# An antibody Fv against a bacterial dioxygenase ferredoxin

The binder covers a surface of short strands and loops, where acidic side chains surround an exposed tryptophan, histidine, leucine and proline. This surface belongs to the ferredoxin subunit of a bacterial 3-phenylpropionate/trans-cinnamate dioxygenase. Every structure and binding effect here is computed, and none is measured.

Target: MPEFEVTRVTAVQEGEARGFVVGREEIVLCKVDGEIYALQGLCSHEALPLDGGEVEDGILTCEWHGARFDVRTGAVCSPPASVALRGFDTRVDDEGRVFVTIG

Starting design: VH: QVQLVESGGGVVQPGRSLRLSCAASGFTFNDYNMHWVRQTTGKGLEWVAIIFRGRDIKYYADSVKGRLTISRDNSKNTLYLQMNSLRVEDTALYYCARGLLRNGRNYGAFDIWGQGTMVTVSS VL: DIQMTQSPSTLSASVGDRVTITCRASQSIDNKLAWYQQKPGKAPNLLIYKASKLHSGVPSRFSGSGSGTEFTLTISSLQPDDFATYYCQQSLLPRTFGQGTRVEIK

Predicted complex (target, then binder):
Amino acid sequence: MPEFEVTRVTAVQEGEARGFVVGREEIVLCKVDGEIYALQGLCSHEALPLDGGEVEDGILTCEWHGARFDVRTGAVCSPPASVALRGFDTRVDDEGRVFVTIG
Amino acid sequence: QVQLVESGGGVVQPGRSLRLSCAASGFTFNDYNMHWVRQTTGKGLEWVAIIFRGRDIKYYADSVKGRLTISRDNSKNTLYLQMNSLRVEDTALYYCARGLLRNGRNYGAFDIWGQGTMVTVSS
Amino acid sequence: DIQMTQSPSTLSASVGDRVTITCRASQSIDNKLAWYQQKPGKAPNLLIYKASKLHSGVPSRFSGSGSGTEFTLTISSLQPDDFATYYCQQSLLPRTFGQGTRVEIK
């Protein structure tokens, strides 16, 4: 249950997916309606980075093959992906620091 | 001035190896996905490979997989293409290209290209 | 791989003409399309990305439209500097280019 400080909430903008390496995990942070969500950082289709992908209406689009995922749940919304993204618990403290639980 | 300059092209025999370099200047190299694209009169423009910013993750066109290797040295602002087991059909002008990044998003276009370096594979 | 087909292959036009170039994808690519201009002996120059977004420094006479499988590059009033070859490129992996459209003086 290790928790890692990753970034500040202000470093993640609505509409973007920001990639980080946390412990030994590739993750992306997405902001939807002010809330931070953490997902696996590699697309489940071909393990390509989700970093720099577009987030719109709570949907993350992989730039490389166009797979779409629900940011809140990691669920597949469209092909070519067929496997949901893993999600990770997040916490934002009073100073705006974003923590992610790996494990 | 944002600039990419390729070097290392030449004439080589089939089966031999060649290493291309691309020197980047005028921008933060580490922030960008980098690509190789090649051009011939017969096949036009053909994307070859990407190396992603951050982690050492790479993706190749099927025509070059297993023979060509993309790499980068962020401390030297340099992109490389190691070309092994070269074939006549690898003959092309090879461009180094920068992936377009705007407001933290990749758009899949190439906004900066080098001048290209010519590779000729012939007996 | 997604095949990109441009039409026409060659286009003859006069300065001041409205020029339209079409690019067709073999499957839907949403709006993941870019357009380039290339002059002899030079690398391609980016004109349009995301199907319709004008790249910085590109004259406003260039515009792009389309989504899905059908895309158009338009030059509203052709200038002498616009005689060149134009390529479309889809931005999924593996990235692929159209065969090119050569715009030449009538």

Binder residues are marked VH or VL and numbered sequentially along each chain; unmarked residues are the target's. Each trial modifies the running best, initially the starting design.

## The CDR3 loops and the surface around Trp64

Problem. VH Arg105 hydrogen-bonds to the Gly15 backbone, and VL Leu92 rests against Trp64 and His65. Would a colleague be right that VH Arg105Ser with VL Leu92Thr weakens binding?

Solution. Yes, predicted binding falls. No reliable pose emerges, and either shortened side chain could be responsible.

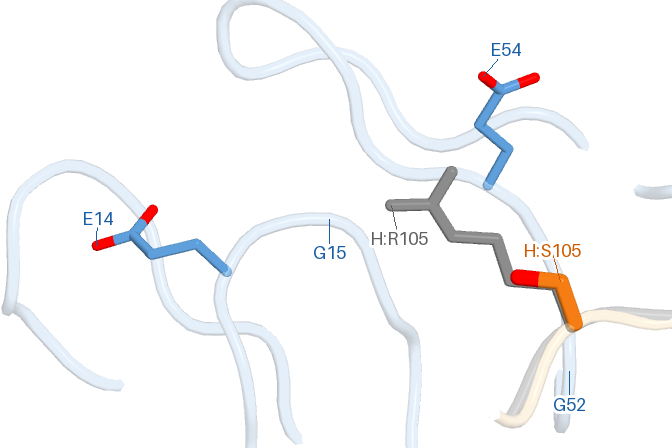
VH Arg105Ser overlaid on the earlier pose near Gly15 and Glu54, with the old side chain gray, the new orange and target residues blue. Only one of the repeated predictions is pictured each time, with dashes for its possible hydrogen bonds; the description keeps to bonds found in a majority of the models.

Problem. VH Asn106 hydrogen-bonds to the backbones of Asp51 and Gly52 and touches Glu63 and Trp64. Does VH Asn106Val enhance binding?

Solution. Yes, it is predicted to, and this becomes the running best. Valine loses the Asp51 bond but keeps the backbone bond to Gly52, nestling against that residue and Trp64. A compact nonpolar group probably suits the neighbouring indole ring.

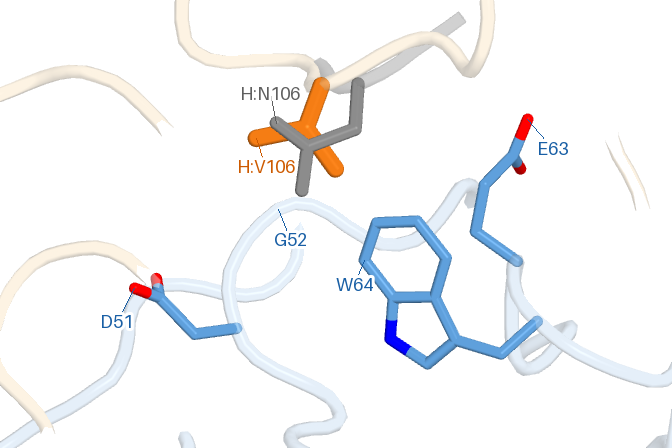
VH Asn106Val beside Asp51, Gly52, Glu63 and Trp64.

Problem. VH Phe52 lies against Leu48, Pro49 and Trp64, while VL Arg95 grazes Trp64. What does VH Phe52Leu with VL Arg95Pro do to affinity?

Solution. It sharply lowers predicted affinity, leaving no dependable pose. Leucine may underfill the hydrophobic patch, or proline may distort CDR-L3.

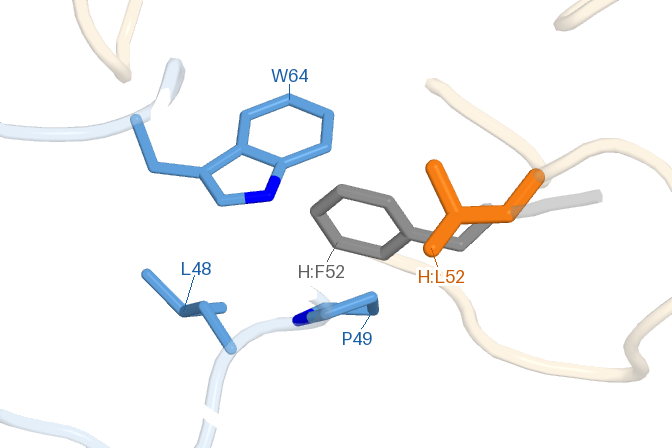
VH Phe52Leu beside Leu48, Pro49 and Trp64.

Problem. VL Leu92 now contacts His65. Does VL Leu92Ile leave binding intact?

Solution. Yes, modelled binding is essentially untouched, so leucine stays. Isoleucine also meets His65, suggesting that either shape serves.

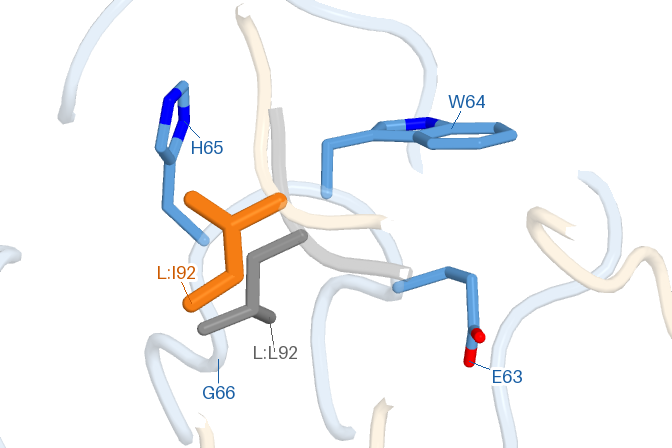
VL Leu92Ile near Trp64 and His65.

## CDR-H2 and the Glu26 edge

Problem. VH Arg55 forms a salt bridge with Glu26, and VH Leu101 has no lasting target contact. Does VH Arg55Met with VH Leu101Ser compromise binding?

Solution. No, predicted binding strengthens, and both changes carry forward. Methionine gives up the salt bridge but lies along Glu26 and Pro49, while serine stays clear of the target. Nonpolar packing or an indirect effect on CDR-H3 could explain the gain.

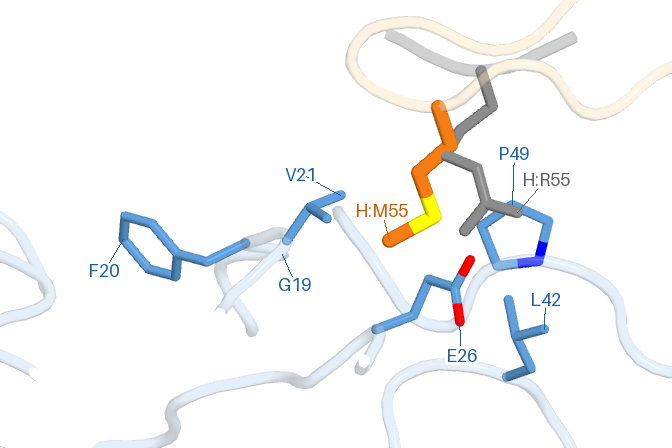
VH Arg55Met near Val21, Glu26 and Pro49.

Problem. VH Met55 spans Glu26 and Pro49. Is VH Met55Pro worth making?

Solution. Probably not; binding is predicted to fall steeply. Proline reaches only Glu26, and VH Val106 loses its backbone bond to Gly52. A short, rigid residue probably disturbs how the loops sit.

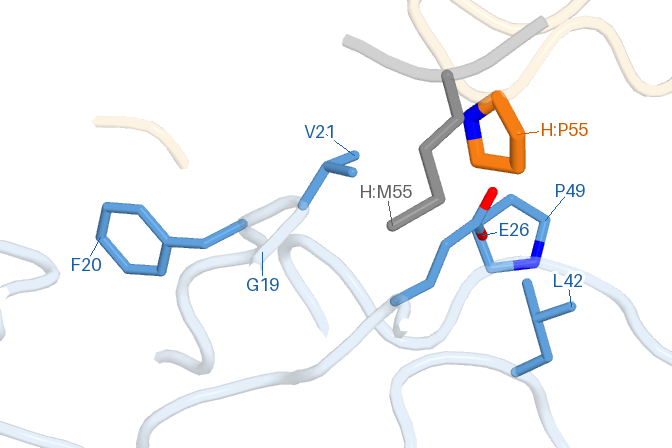
VH Met55Pro near Glu26 and Pro49.

Problem. VH Ile57 touches Leu42 and Pro49, and VH Val106 sits among Gly52, Glu63 and Trp64. Is it true that VH Ile57Val with VH Val106Tyr binds more poorly?

Solution. Yes, far more poorly in the prediction. The new valine loses Leu42, and tyrosine hydrogen-bonds to Asp51 but loses Glu63. Lost packing at one site or excess bulk at the other may outweigh the added bond.

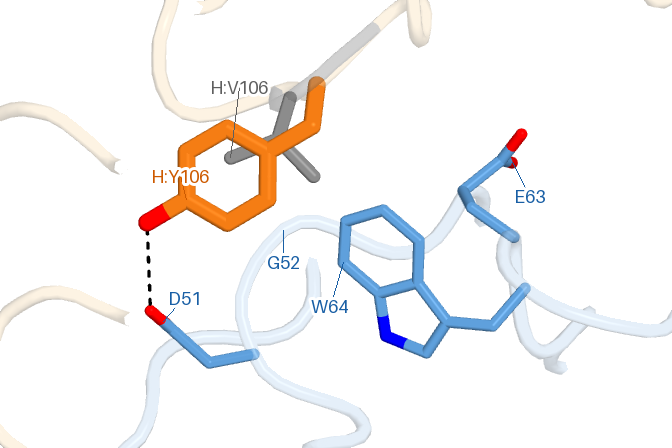
VH Val106Tyr beside Asp51, Gly52 and Trp64.

Problem. VH Ile57 still meets Leu42 and Pro49, and VH Arg105 now pairs with Glu54. Is binding enhanced by VH Ile57Pro with VH Arg105Ser?

Solution. No, predicted binding is greatly diminished, with no trustworthy pose. Proline could strain CDR-H2, and serine cannot form the salt bridge, but the pair leaves the cause open.

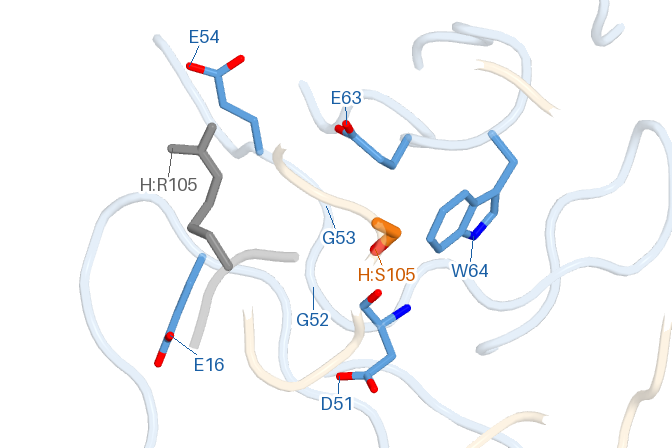
VH Arg105Ser overlaid on the earlier pose near Glu16, Gly52 and Glu54.

Problem. VH Met55 contacts Glu26 and Pro49, and VL Lys32 forms a salt bridge with Glu63. What does VH Met55Arg with VL Lys32Arg do to affinity?

Solution. It raises predicted affinity, and both changes join the running best. VH Arg55 regains its Glu26 bridge and touches Val21, while VL Arg32 pairs with both Glu54 and Glu63. Arginine's broad charged tip plausibly suits these acids, though neither change can be credited alone.

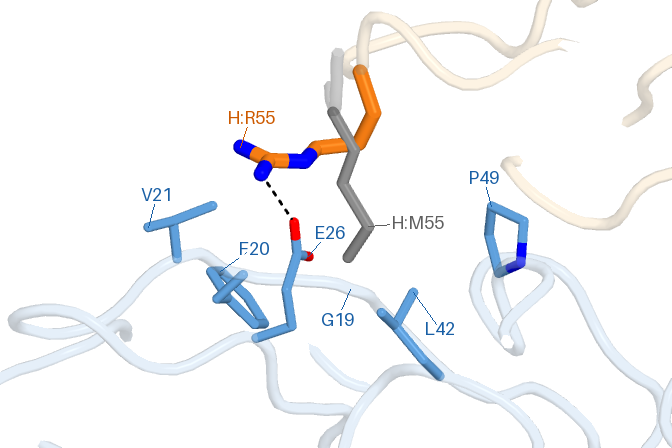
VH Met55Arg beside Val21 and Glu26.

## CDR-L3 and the Glu54 patch

Problem. VL Ser91 skims Glu63, and VL Leu92 touches Trp64 and His65. Does VL Ser91Val with VL Leu92Val leave binding intact?

Solution. No, computed binding is badly impaired. VL Val91 only brushes Glu63 and Trp64, VL Val92 keeps just His65, and VL Arg32 loses its Glu54 bridge. Adjacent β-branched residues may fit this loop poorly.

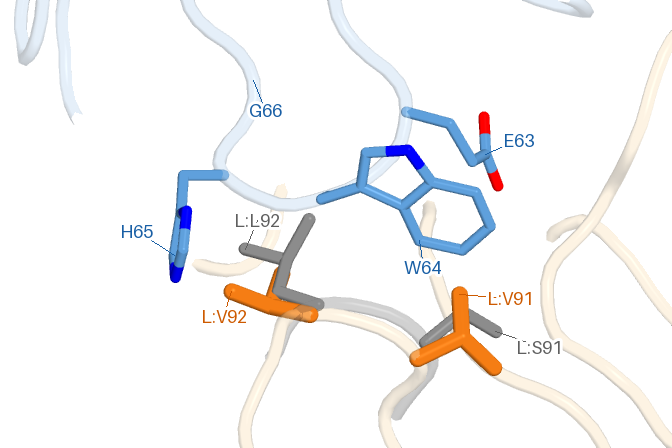
VL Ser91Val and VL Leu92Val near Glu63, Trp64 and His65.

Problem. VH Arg105 pairs with Glu54, while VL Leu93 holds Trp64 and His65 through packing and backbone hydrogen bonds. Does VH Arg105Lys with VL Leu93Gly compromise binding?

Solution. Yes, predicted binding weakens. Lysine keeps the Glu54 bridge, but glycine bonds to the Glu63 backbone instead, the pose shifts, and VH Val106 loses its Gly52 bond. Removing leucine may unseat the binder, although lysine could contribute.

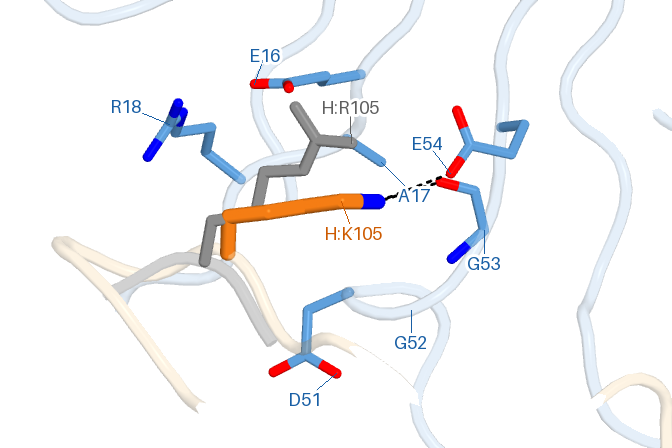
VH Arg105Lys near Glu16, Arg18, Gly53 and Glu54, with the old binder overlaid on the new pose.

Problem. VH Arg105 lies against Glu54 and forms a salt bridge with it. Is VH Arg105Ser worth making alone?

Solution. Probably not; a large loss of binding is predicted, with no reliable pose. This isolates the serine, which presumably is too short to replace arginine's contact with Glu54.

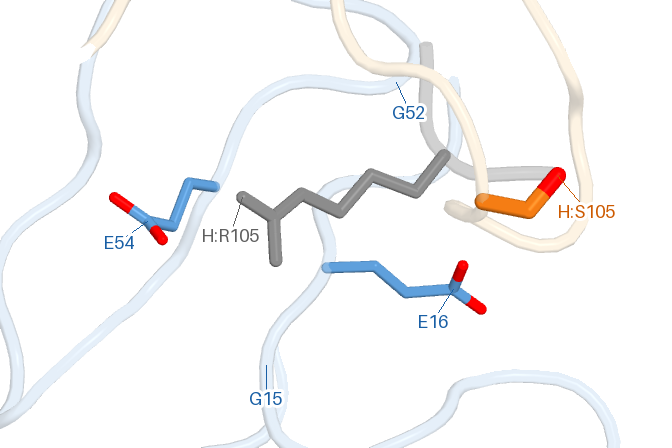
VH Arg105Ser overlaid on the earlier pose near Gly52 and Glu54.

Problem. VL Arg95 only grazes Trp64. Would a colleague be right that VL Arg95Leu weakens binding?

Solution. No, predicted binding is stronger, and leucine carries forward. It makes no persistent target contact, so the effect is probably indirect. VL Arg32 gains hydrogen bonds to the Cys62 and Glu63 backbones, and VL Leu93 reaches Leu48, though VL Arg32 and VL Lys50 both lose bridges to Glu54.

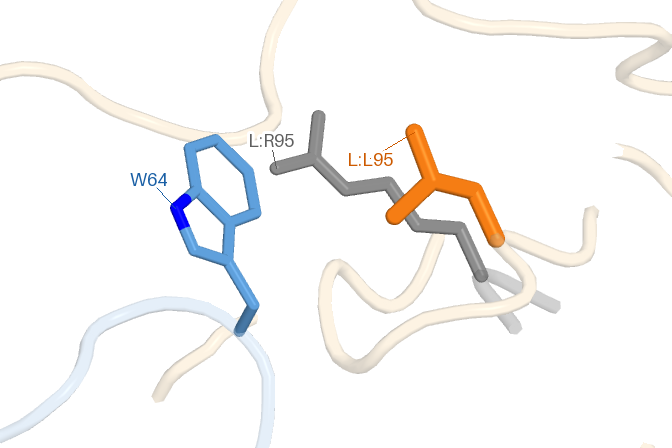
VL Arg95Leu near Trp64.

Problem. VH Arg105 now pairs with Glu54 and Glu63 and bonds to the Gly52 backbone, while VL Leu92 touches His65. Does VH Arg105Gln with VL Leu92Ser enhance binding?

Solution. No, predicted binding is essentially unaltered, and the running best stands. Glutamine still lies against Glu54, serine skims Trp64 and His65, and VL Lys50 regains its Glu54 bridge. Reach may matter more than charge at VH 105 when a neighbour can compensate.

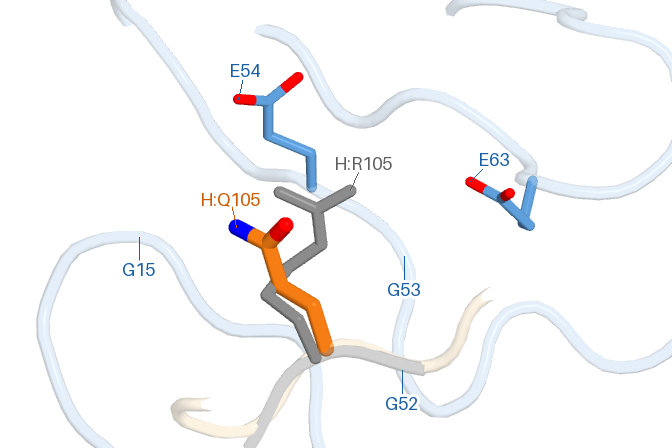
VH Arg105Gln near Gly52, Glu54 and Glu63.

## Around Pro49 and His65

Problem. VH Ile57 touches Pro49, and VH Val106 meets Gly52 and Trp64. What does VH Ile57Phe with VH Val106Gly do to affinity?

Solution. It lowers predicted affinity considerably. Phenylalanine reaches Leu42 as well as Pro49, but glycine makes no stable contact, and VH Arg105 lets go of Glu54. A loosened CDR-H3 is a plausible cause, though phenylalanine may share the blame.

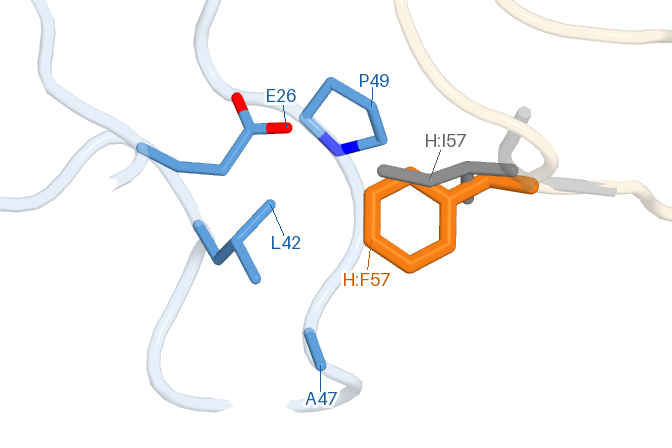
VH Ile57Phe beside Leu42 and Pro49.

Problem. VH Phe52 covers Leu48, Pro49 and Trp64, and VL Leu92 touches His65. Does VH Phe52Leu with VL Leu92Arg leave binding intact?

Solution. No, modelled binding suffers greatly. Arginine contacts His65 and Gly66, but VH Leu52 misses Leu48, and VH Val106 loses Trp64. Both variants containing VH Phe52Leu fare badly, suggesting that the ring matters, although neither isolates it.

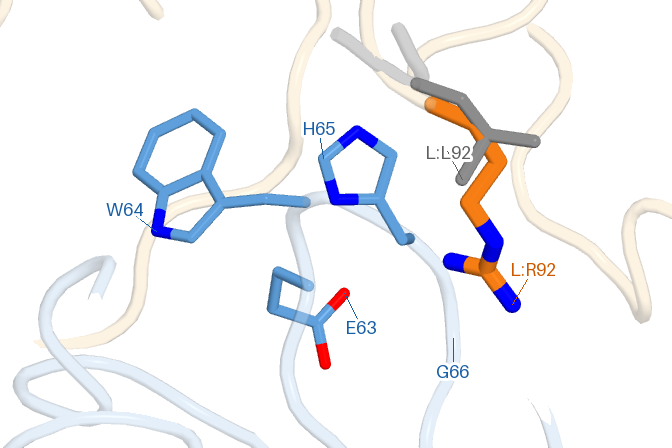
VL Leu92Arg beside His65 and Gly66.

## What this target wants

The overall best carries VH Leu101Ser, VH Asn106Val, VL Lys32Arg and VL Arg95Leu. It has a confidently modelled interface and is predicted to bind far better than the starting design.

Final design: VH: QVQLVESGGGVVQPGRSLRLSCAASGFTFNDYNMHWVRQTTGKGLEWVAIIFRGRDIKYYADSVKGRLTISRDNSKNTLYLQMNSLRVEDTALYYCARGLSRNGRVYGAFDIWGQGTMVTVSS VL: DIQMTQSPSTLSASVGDRVTITCRASQSIDNRLAWYQQKPGKAPNLLIYKASKLHSGVPSRFSGSGSGTEFTLTISSLQPDDFATYYCQQSLLPLTFGQGTRVEIK

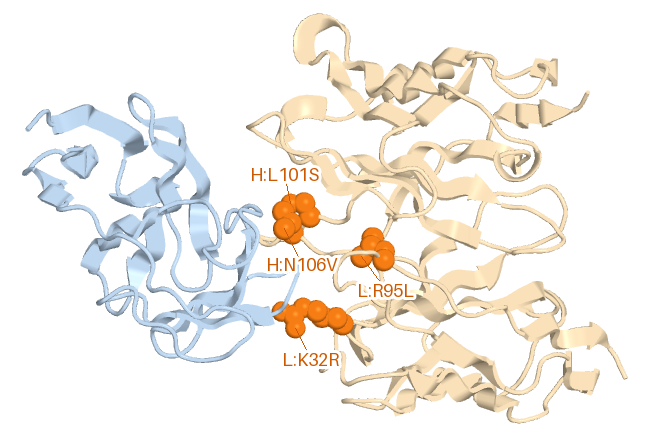
The whole final complex, with the target pale blue, the binder pale orange and side chains that differ from the start as orange spheres.

The predictions favor a nonpolar centre over Leu48, Pro49, Trp64 and His65. The best design supplies an aromatic ring at VH 52, compact valine at VH 106 and leucine at VL 93, supported by VH Ile50, VH Ile57 and VH Tyr59. Backbone hydrogen bonds to Gly52 and Trp64 appear to anchor the CDR3 loops.

Around that centre, the predictions favor long side chains that reach the acids: VH Arg53 for Asp51, VH Arg55 for Glu26, VH Arg105 for Glu54 and VL Arg32 for Glu63. Charge is not always required, since methionine at VH 55 and glutamine at VH 105 are tolerated in paired changes. VL 92 accepts isoleucine, and VL 95 does better with leucine than arginine.

The clearest things to avoid are serine at VH 105 and proline at VH 55. On evidence from paired changes only, the predictions also discourage shrinking VH Phe52, replacing VH Ile57, removing the VL Leu93 side chain, placing glycine or tyrosine at VH 106, and putting valines at both VL 91 and VL 92.